A phenylalanine on a loop rich in aspartate and glutamate is the landmark of this site, which lies on a WG repeat-containing protein from the Bacteroidota/Chlorobiota group. The starting binder was a 75-residue minibinder.

Target: MNSEWKKIMKSIKYLIVISFTFLVTINIQGREKLIPFEYGDFMGYKNNKGEIVLPAKYRMAEKFSKYGIAAVVDDSSWAYIDTKGNVVIRPCSWDNFPDEFCDGLARFKKDEMFGFFNRKGEIVITNKFSYCSRFSNGLAAFCDGCKKQYIGEYDFYKGGKWGYINTKGKIVIEPIYEEAYDFEKGKAIVKLDSVWYYINKNGKVIKKVK

Starting binder: MEILDVYKIAREVRKRAEEFKKENGSITEEEAKRIARETLNEFASEEDKKEPVYEKIRRGVFYKERLLYKELKAQ

Modelled complex:
């Protein structure tokens, strides 16, 4: 009697341990990231068990980030998708690939107006600029009144006045410049009245450019 | 450049760079650039290289190679 009960209790403890280990393993596997795979000219995503989760329909499929989005080329353009394959946002691209994130933000264009989104795919600065550069040193150049022009295989934006915004989309330097370069090491080169200047992040002239 | 597909080239560069790193234990910046250059040259004929769009494709391939190298180095 006492010996049989001890055997039963050991078997129950063993089953509990196996069940808990199995459940923990399932949870870990269920949290595993989707893995890109190739099939012919297309790519899809499978889980760590090799099961297809998103079928092969993308011309490009990059790894999912820790933020749960991945860059793909679908039948339209580059898109960031979630793990269910829903389009979260479509980035601007240059030379056939998506813009890099700079200061945590990347450009998108909608309704011919530029804005910025973060690494989670969330819009931080709404599409309200006729053109903007990428961020550098915490500021991005933007154009008020630029018009799109084609030069070879590229779009260029000309004819407006340039200023700078911060990462919250607030104007820090008013759009008065004919041309504006990115900030590097706390200064930028700008053109006003046909003269080139270095300015600081407050828009104060440091010196003329020779 | 009807057959020059920048996405096929970028996918092939990734495969070759990953395989190189697996076989050699590491990959240098110059080795990643060489893989990208050789792969691009296998896909692009001399006639392709005369097309206006070629430079855009070439810049894109090397841009992605730089990102790929940073990824592989960090592993």
């Amino acid at each position: 009697m006492n010996s049989e009960w001890k055997k039963i209790m050991k078997s129950i403890k063993y089953l509990i341990v196996i069940s808990f280990t199995f459940l923990v393993t399932i949870n870990i596997q269920g949290r595993e990231k989707l893995i890109p795979f190739e099939y012919g000219d297309f790519m899809g995503y499978k889980n760590n068990k090799g099961e297809i989760v998103l079928p092969a329909k993308y011309r490009m499929a990059e790894k999912f980030s820790k933020y749960g989005i991945a860059a793909v080329v679908d039948d339209s353009s580059w898109a960031y998708i979630d793990t269910k394959g829903n389009v979260v946002i479509r980035p601007c691209s240059w030379d056939n690939f998506p813009d890099e994130f700079c200061d945590g933000l990347a450009r998108f264009k909608k309704d011919e107006m530029f804005g910025f989104f973060n690494r989670k795919g969330e819009i931080v600065i709404t599409n309200k600029f006729s053109y903007c550069s990428r961020f550098s040193n915490g500021l991005a150049a933007f154009c008020d009144g630029c018009k799109k022009q084609y030069i070879g295989e590229y779009d260029f934006y000309k004819g407006g006045k340039w200023g700078y915004i911060n990462t919250k989309g607030k104007i820090v330097i008013e759009p008065i410049y004919e041309e504006a370069y990115d900030f590097e090491k706390g200064k930028a080169i700008v053109k006003l009245d046909s003269v080139w200047y270095y300015i600081n992040k407050n828009g104060k002239v440091i010196k003329k450019v020779k | 450049m009807e057959i020059l597909d920048v996405y096929k080239i970028a996918r092939e560069v990734r495969k070759r760079a990953e395989e190189f790193k697996k076989e050699n234990g590491s990959i240098t910046e110059e080795e990643a650039k060489r893989i990208a250059r050789e792969t691009l040259n296998e896909f692009a004929s001399e006639e392709d290289k005369k097309e206006p769009v070629y430079e855009k494709i070439r810049r894109g391939v090397f841009y992605k190679e730089r990102l790929l190298y940073k990824e592989l180095k960090a592993q």

Both the structures and the binding changes below came from a model's predictions, not from measurements.

That phenylalanine is the target's F97, and the starting binder met it with V6, Y7 and A10 from helix 1 and Y63 and K64 from helix 4. Each design was made from the running best and compared with it, and all mutations were in the binder.

With D5E+A10V, predicted affinity was lower. D5, in a loop, had formed a salt bridge with the target's R59, whereas the longer glutamate found no steady partner. A10 had rested against the target's F97, but valine only grazed that ring and the target's M60. Either mutation could have been responsible.

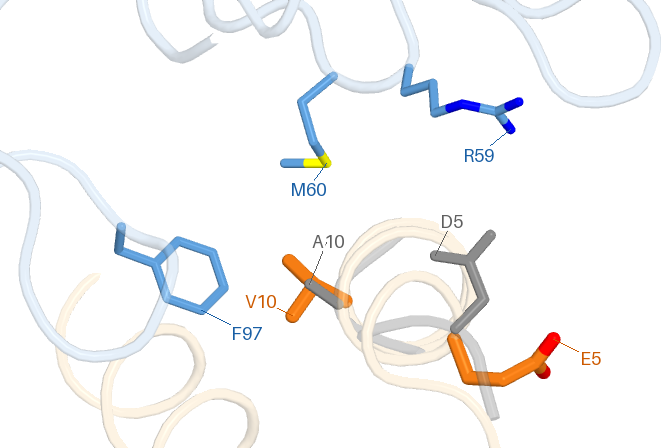
D5E+A10V near the target's R59, M60 and F97, with old side chains in gray, new ones in orange and target residues in blue. Dashes in these pictures mark polar contacts in a single prediction; only those that persist from model to model count as bonds in the text.

Y7H was expected to be a much weaker binder. The tyrosine had lain against the target's M60, V73, W78, N96 and F97, hydrogen bonding to W78 and the backbone of N96. With histidine, the model could not place the binder reliably. A smaller, more polar ring probably suited this largely hydrophobic pocket poorly.

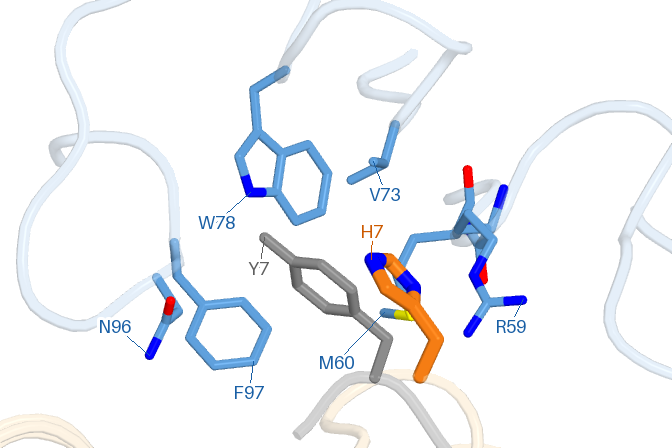
Y7H laid onto the earlier design's pose, among the target's M60, V73, W78, N96 and F97.

Y63R+K64Y was predicted to boost binding. Y63 had leaned on the target's F97 and E100, while arginine lay against W94 and F97 and hydrogen bonded to the backbone of W94, F97 and P98. Its guanidinium group is well suited to a loop's exposed carbonyls. Position 64 gave up a salt bridge with the target's E62, but the tyrosine covered M60 as well as F97, and the binder's R14 picked up E62. The pair became the running best, with no way to divide the credit.

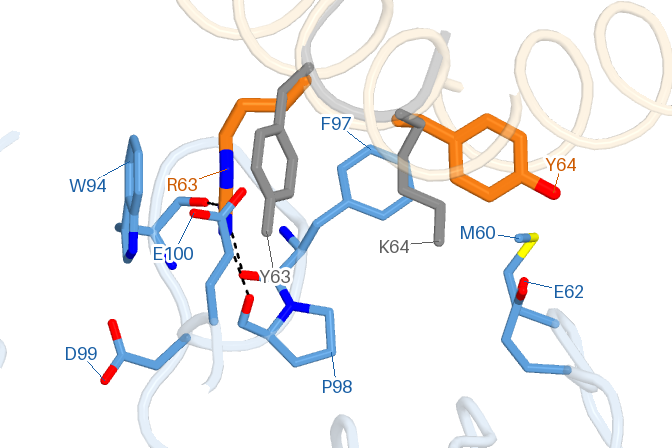
Y63R+K64Y beside the target's M60, E62, W94, F97, P98 and E100.

For Y7R+R63K, predicted affinity was far lower, and there was no trustworthy pose to inspect. Arginine would have put a charge in the hydrophobic pocket, and lysine is less able than arginine to bridge several backbone carbonyls. Both may have hurt.

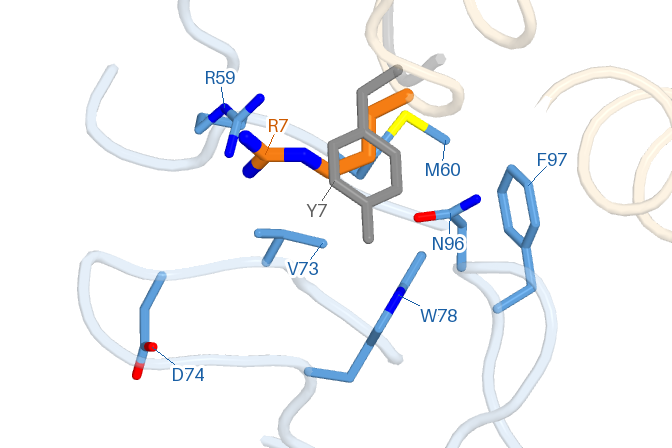
Y7R laid onto the earlier design's pose, near the target's R59, M60, W78 and F97.

Y7E+I57Y was predicted to diminish binding sharply, again leaving the pose uncertain. I57, on helix 4, had only brushed the target's N96. Burying a carboxylate at position 7 seemed the likelier problem, although the added bulk at 57 was never tested alone.

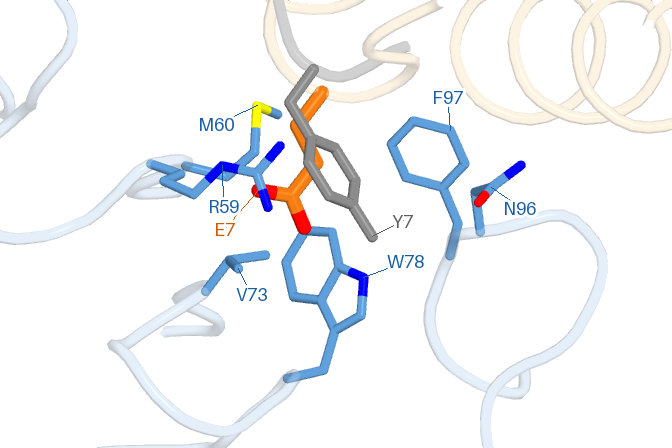
Y7E laid onto the earlier design's pose, near the target's M60, V73, W78 and F97.

E19K left predicted affinity about the same. Neither side chain at this helix 1 position kept contact with the target, which probably explains why reversing the charge mattered so little. The binder's K8 lost its salt bridge with the target's D41 at no apparent cost, and E19 was retained.

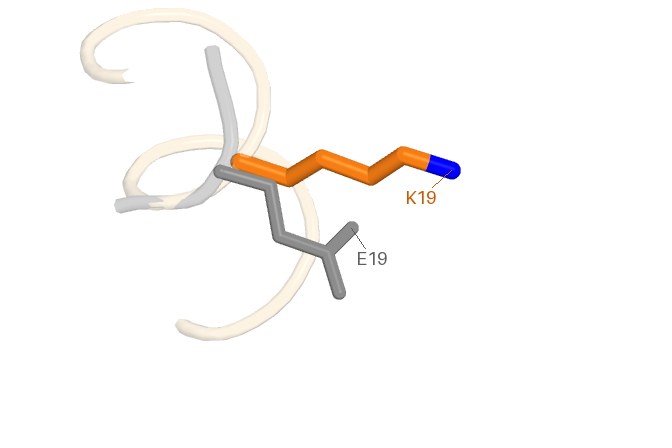
E19K, with no target residue close enough to be drawn.

Y7M was expected to bind about as well as the running best. Methionine lost both of the tyrosine's hydrogen bonds and its contact with the target's V73, yet it nestled against R59, M60, W78, N96 and F97. The binder's Y64 also gained a hydrogen bond to the target's E62. This suggested that hydrophobic filling mattered more at position 7 than hydrogen bonding. Tyrosine stayed.

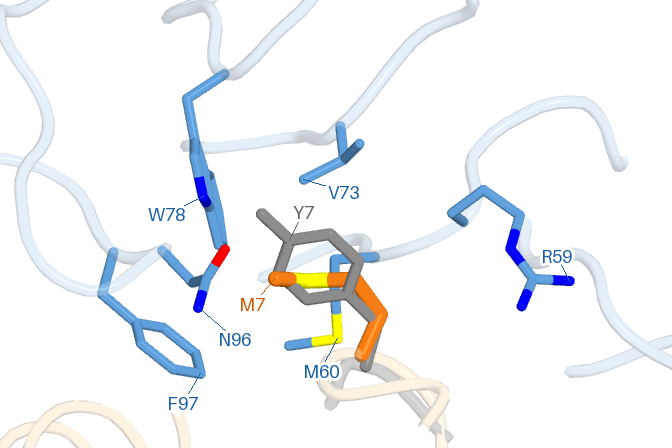
Y7M among the target's R59, M60, V73, W78, N96 and F97.

With Q75E, predicted affinity was higher. The binder's C-terminal glutamine had hardly reached the target's K63, but glutamate formed a salt bridge with it, as did the binder's E18. The binder's Y64 also packed against and hydrogen bonded to the target's E62. Placing more negative charge by that lysine was the likely benefit, and the mutation was carried forward.

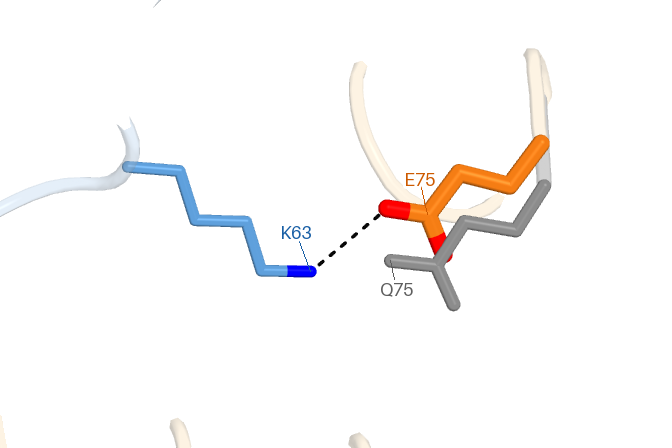
Q75E next to the target's K63.

Y7G+K56H was expected to be a far weaker binder, and the model settled on no dependable pose. Glycine would have emptied the pocket and could have loosened helix 1. Histidine replaced a helix 4 lysine that had rested on the target's D95, so a second loss may have contributed.

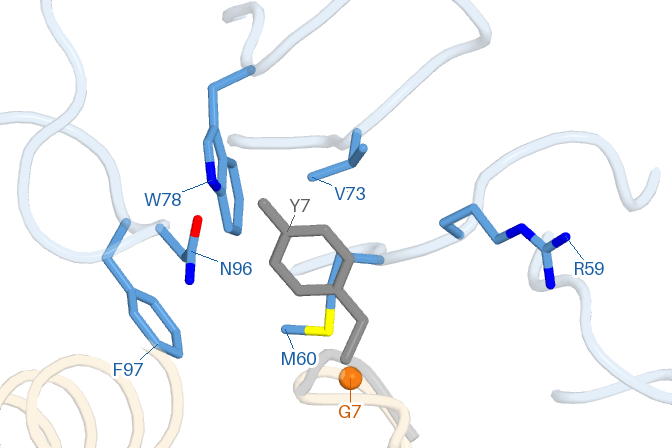
Y7G near the target's R59, M60, V73, W78, N96 and F97.

G60M was predicted to diminish binding greatly. The glycine, on helix 4, had made only glancing contact with the target's D95 and F97. Methionine packed against D95 and N96, but the binder's V6 lost N96, and Y7's hydrogen bond moved off that residue's backbone. The new side chain apparently disturbed the fit of helix 1 against the loop.

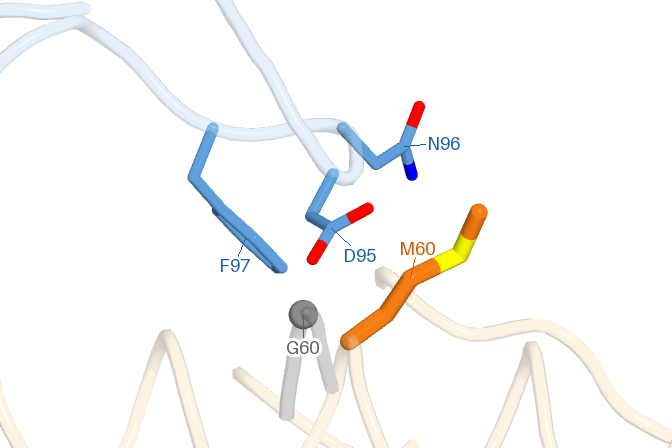
G60M against the target's D95, N96 and F97.

D5V made little difference to predicted affinity and was not kept. Valine gave up the salt bridge with the target's R59 and made no lasting contact, so that bridge looked dispensable. This cast suspicion on A10V in the first design, though the substitution at 5 and the background both differed.

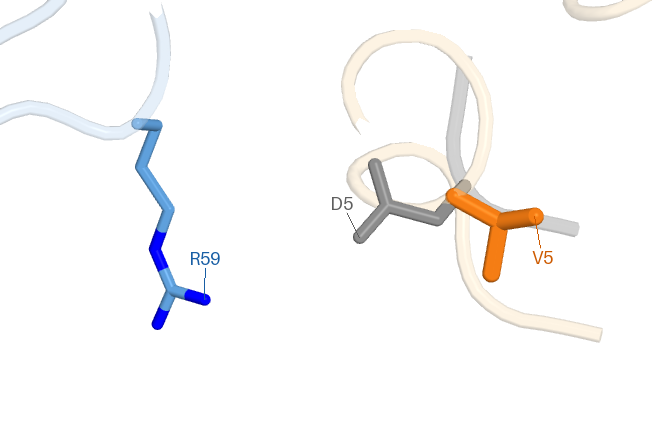
D5V near the target's R59.

L67Y was expected to be a stronger binder. On helix 4, leucine had packed against the target's E100, whereas tyrosine only skimmed E62, so its own contacts did not explain the gain. Elsewhere, the binder's R63 formed a salt bridge with the target's E100, and the binder's R11 replaced K8 in pairing with the target's D41. The benefit may have been indirect. This became the running best.

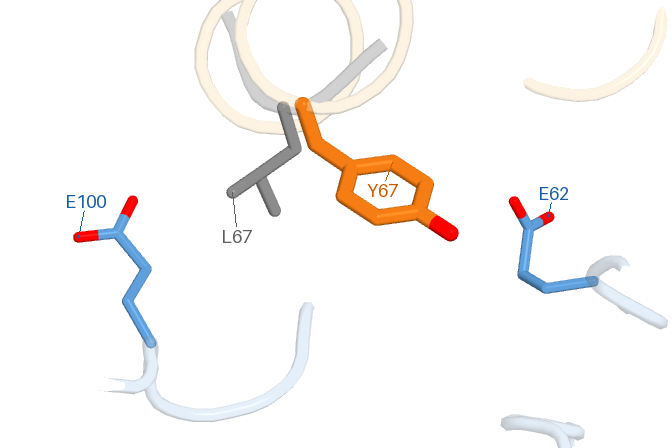
L67Y with the target's E62 and E100.

For G60R, predicted affinity was much lower. Despite the acidic surroundings, arginine made only slight contact with the target's D95, N96 and F97. The binder's Y7 lost the target's W78, and V6 again lost N96. New contacts from the binder's Y67, K70 and E71 did not compensate. Two chemically different long side chains had now fared badly here, which pointed to a lack of room.

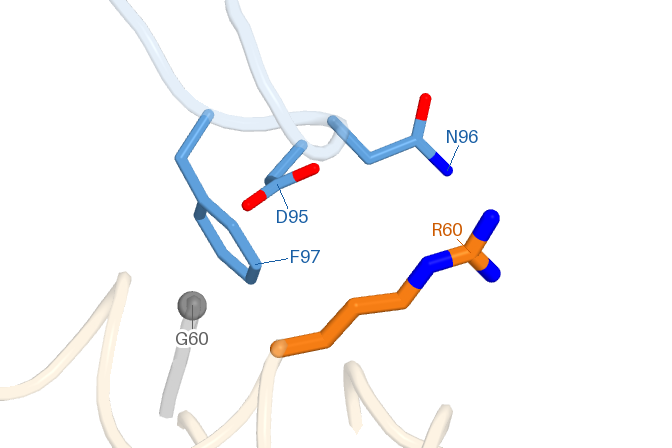
G60R beside the target's D95, N96 and F97.

V6L was predicted to diminish binding substantially. Leucine touched the target's N96 and F97 just as valine had, but the binder's Y7 lost its packing with N96, K56 came off the target's D95, and the binder's R63 lost its hydrogen bond to the F97 backbone. One extra carbon seemed enough to upset a close fit.

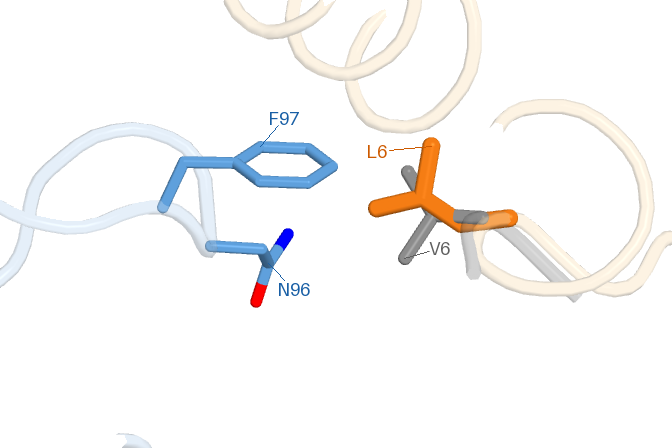
V6L against the target's N96 and F97.

E18Q+K56L was expected to be a much weaker binder. On helix 1, glutamine dropped the salt bridge with the target's K63. Leucine still lay against the target's D95 but offered that acid no positive charge, and the binder's R63 lost its bridge to the target's E100. Poorer charge matching was a plausible cause, though neither mutation was isolated.

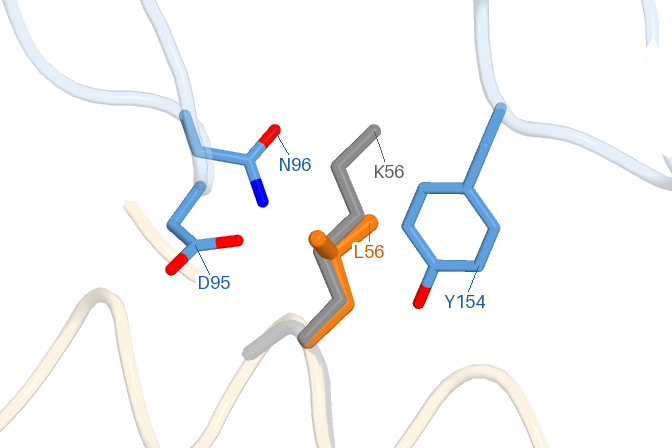
K56L near the target's D95, N96 and Y154.

With A10V+E75K, predicted affinity was far lower. Valine kept alanine's contacts with the target's M60 and F97, while lysine turned the salt bridge with the target's K63 into a meeting of like charges. That repulsion fitted the earlier Q75E result, but crowding at position 10 could also have contributed.

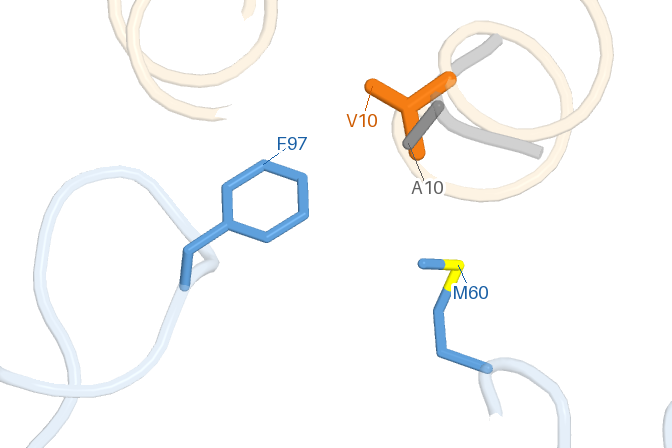
A10V beside the target's M60 and F97.

The overall best was Y63R+K64Y+L67Y+Q75E, which had a confidently modelled interface and was expected to be a far stronger binder than the start.

Final binder: MEILDVYKIAREVRKRAEEFKKENGSITEEEAKRIARETLNEFASEEDKKEPVYEKIRRGVFRYERYLYKELKAE

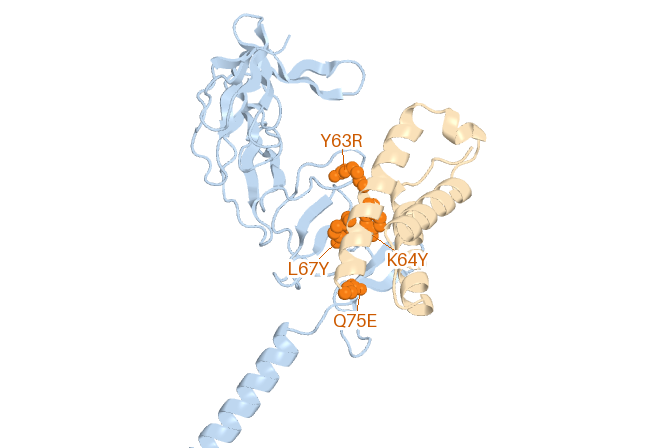
The final complex, with the target in pale blue, the binder in pale orange and side chains that differ from the start as orange spheres.

For this target, the predictions favored a large hydrophobic side chain at binder position 7, either tyrosine or methionine, in the pocket around the target's M60, W78 and F97. Every design with a charged, more polar or absent side chain there fared far worse. They also favored a snug fit against the target's 95–97 loop, with valine at binder position 6, glycine at 60 and, less certainly, alanine at 10.

On helix 4, the preferred combination was arginine at 63 for the target's loop backbone and E100, tyrosine at 64 over the target's M60 and F97, and tyrosine at 67. Around the rim, the model favored an acid at binder position 75, and possibly 18, facing the target's K63. The binder's R11, K15, K56 and R59 met target acids in the best design, but were never changed on their own. Positions 5 and 19 looked more forgiving. The main things to avoid, by these predictions, were a poorly filled pocket, extra bulk against the loop and probably a positive charge facing the target's K63.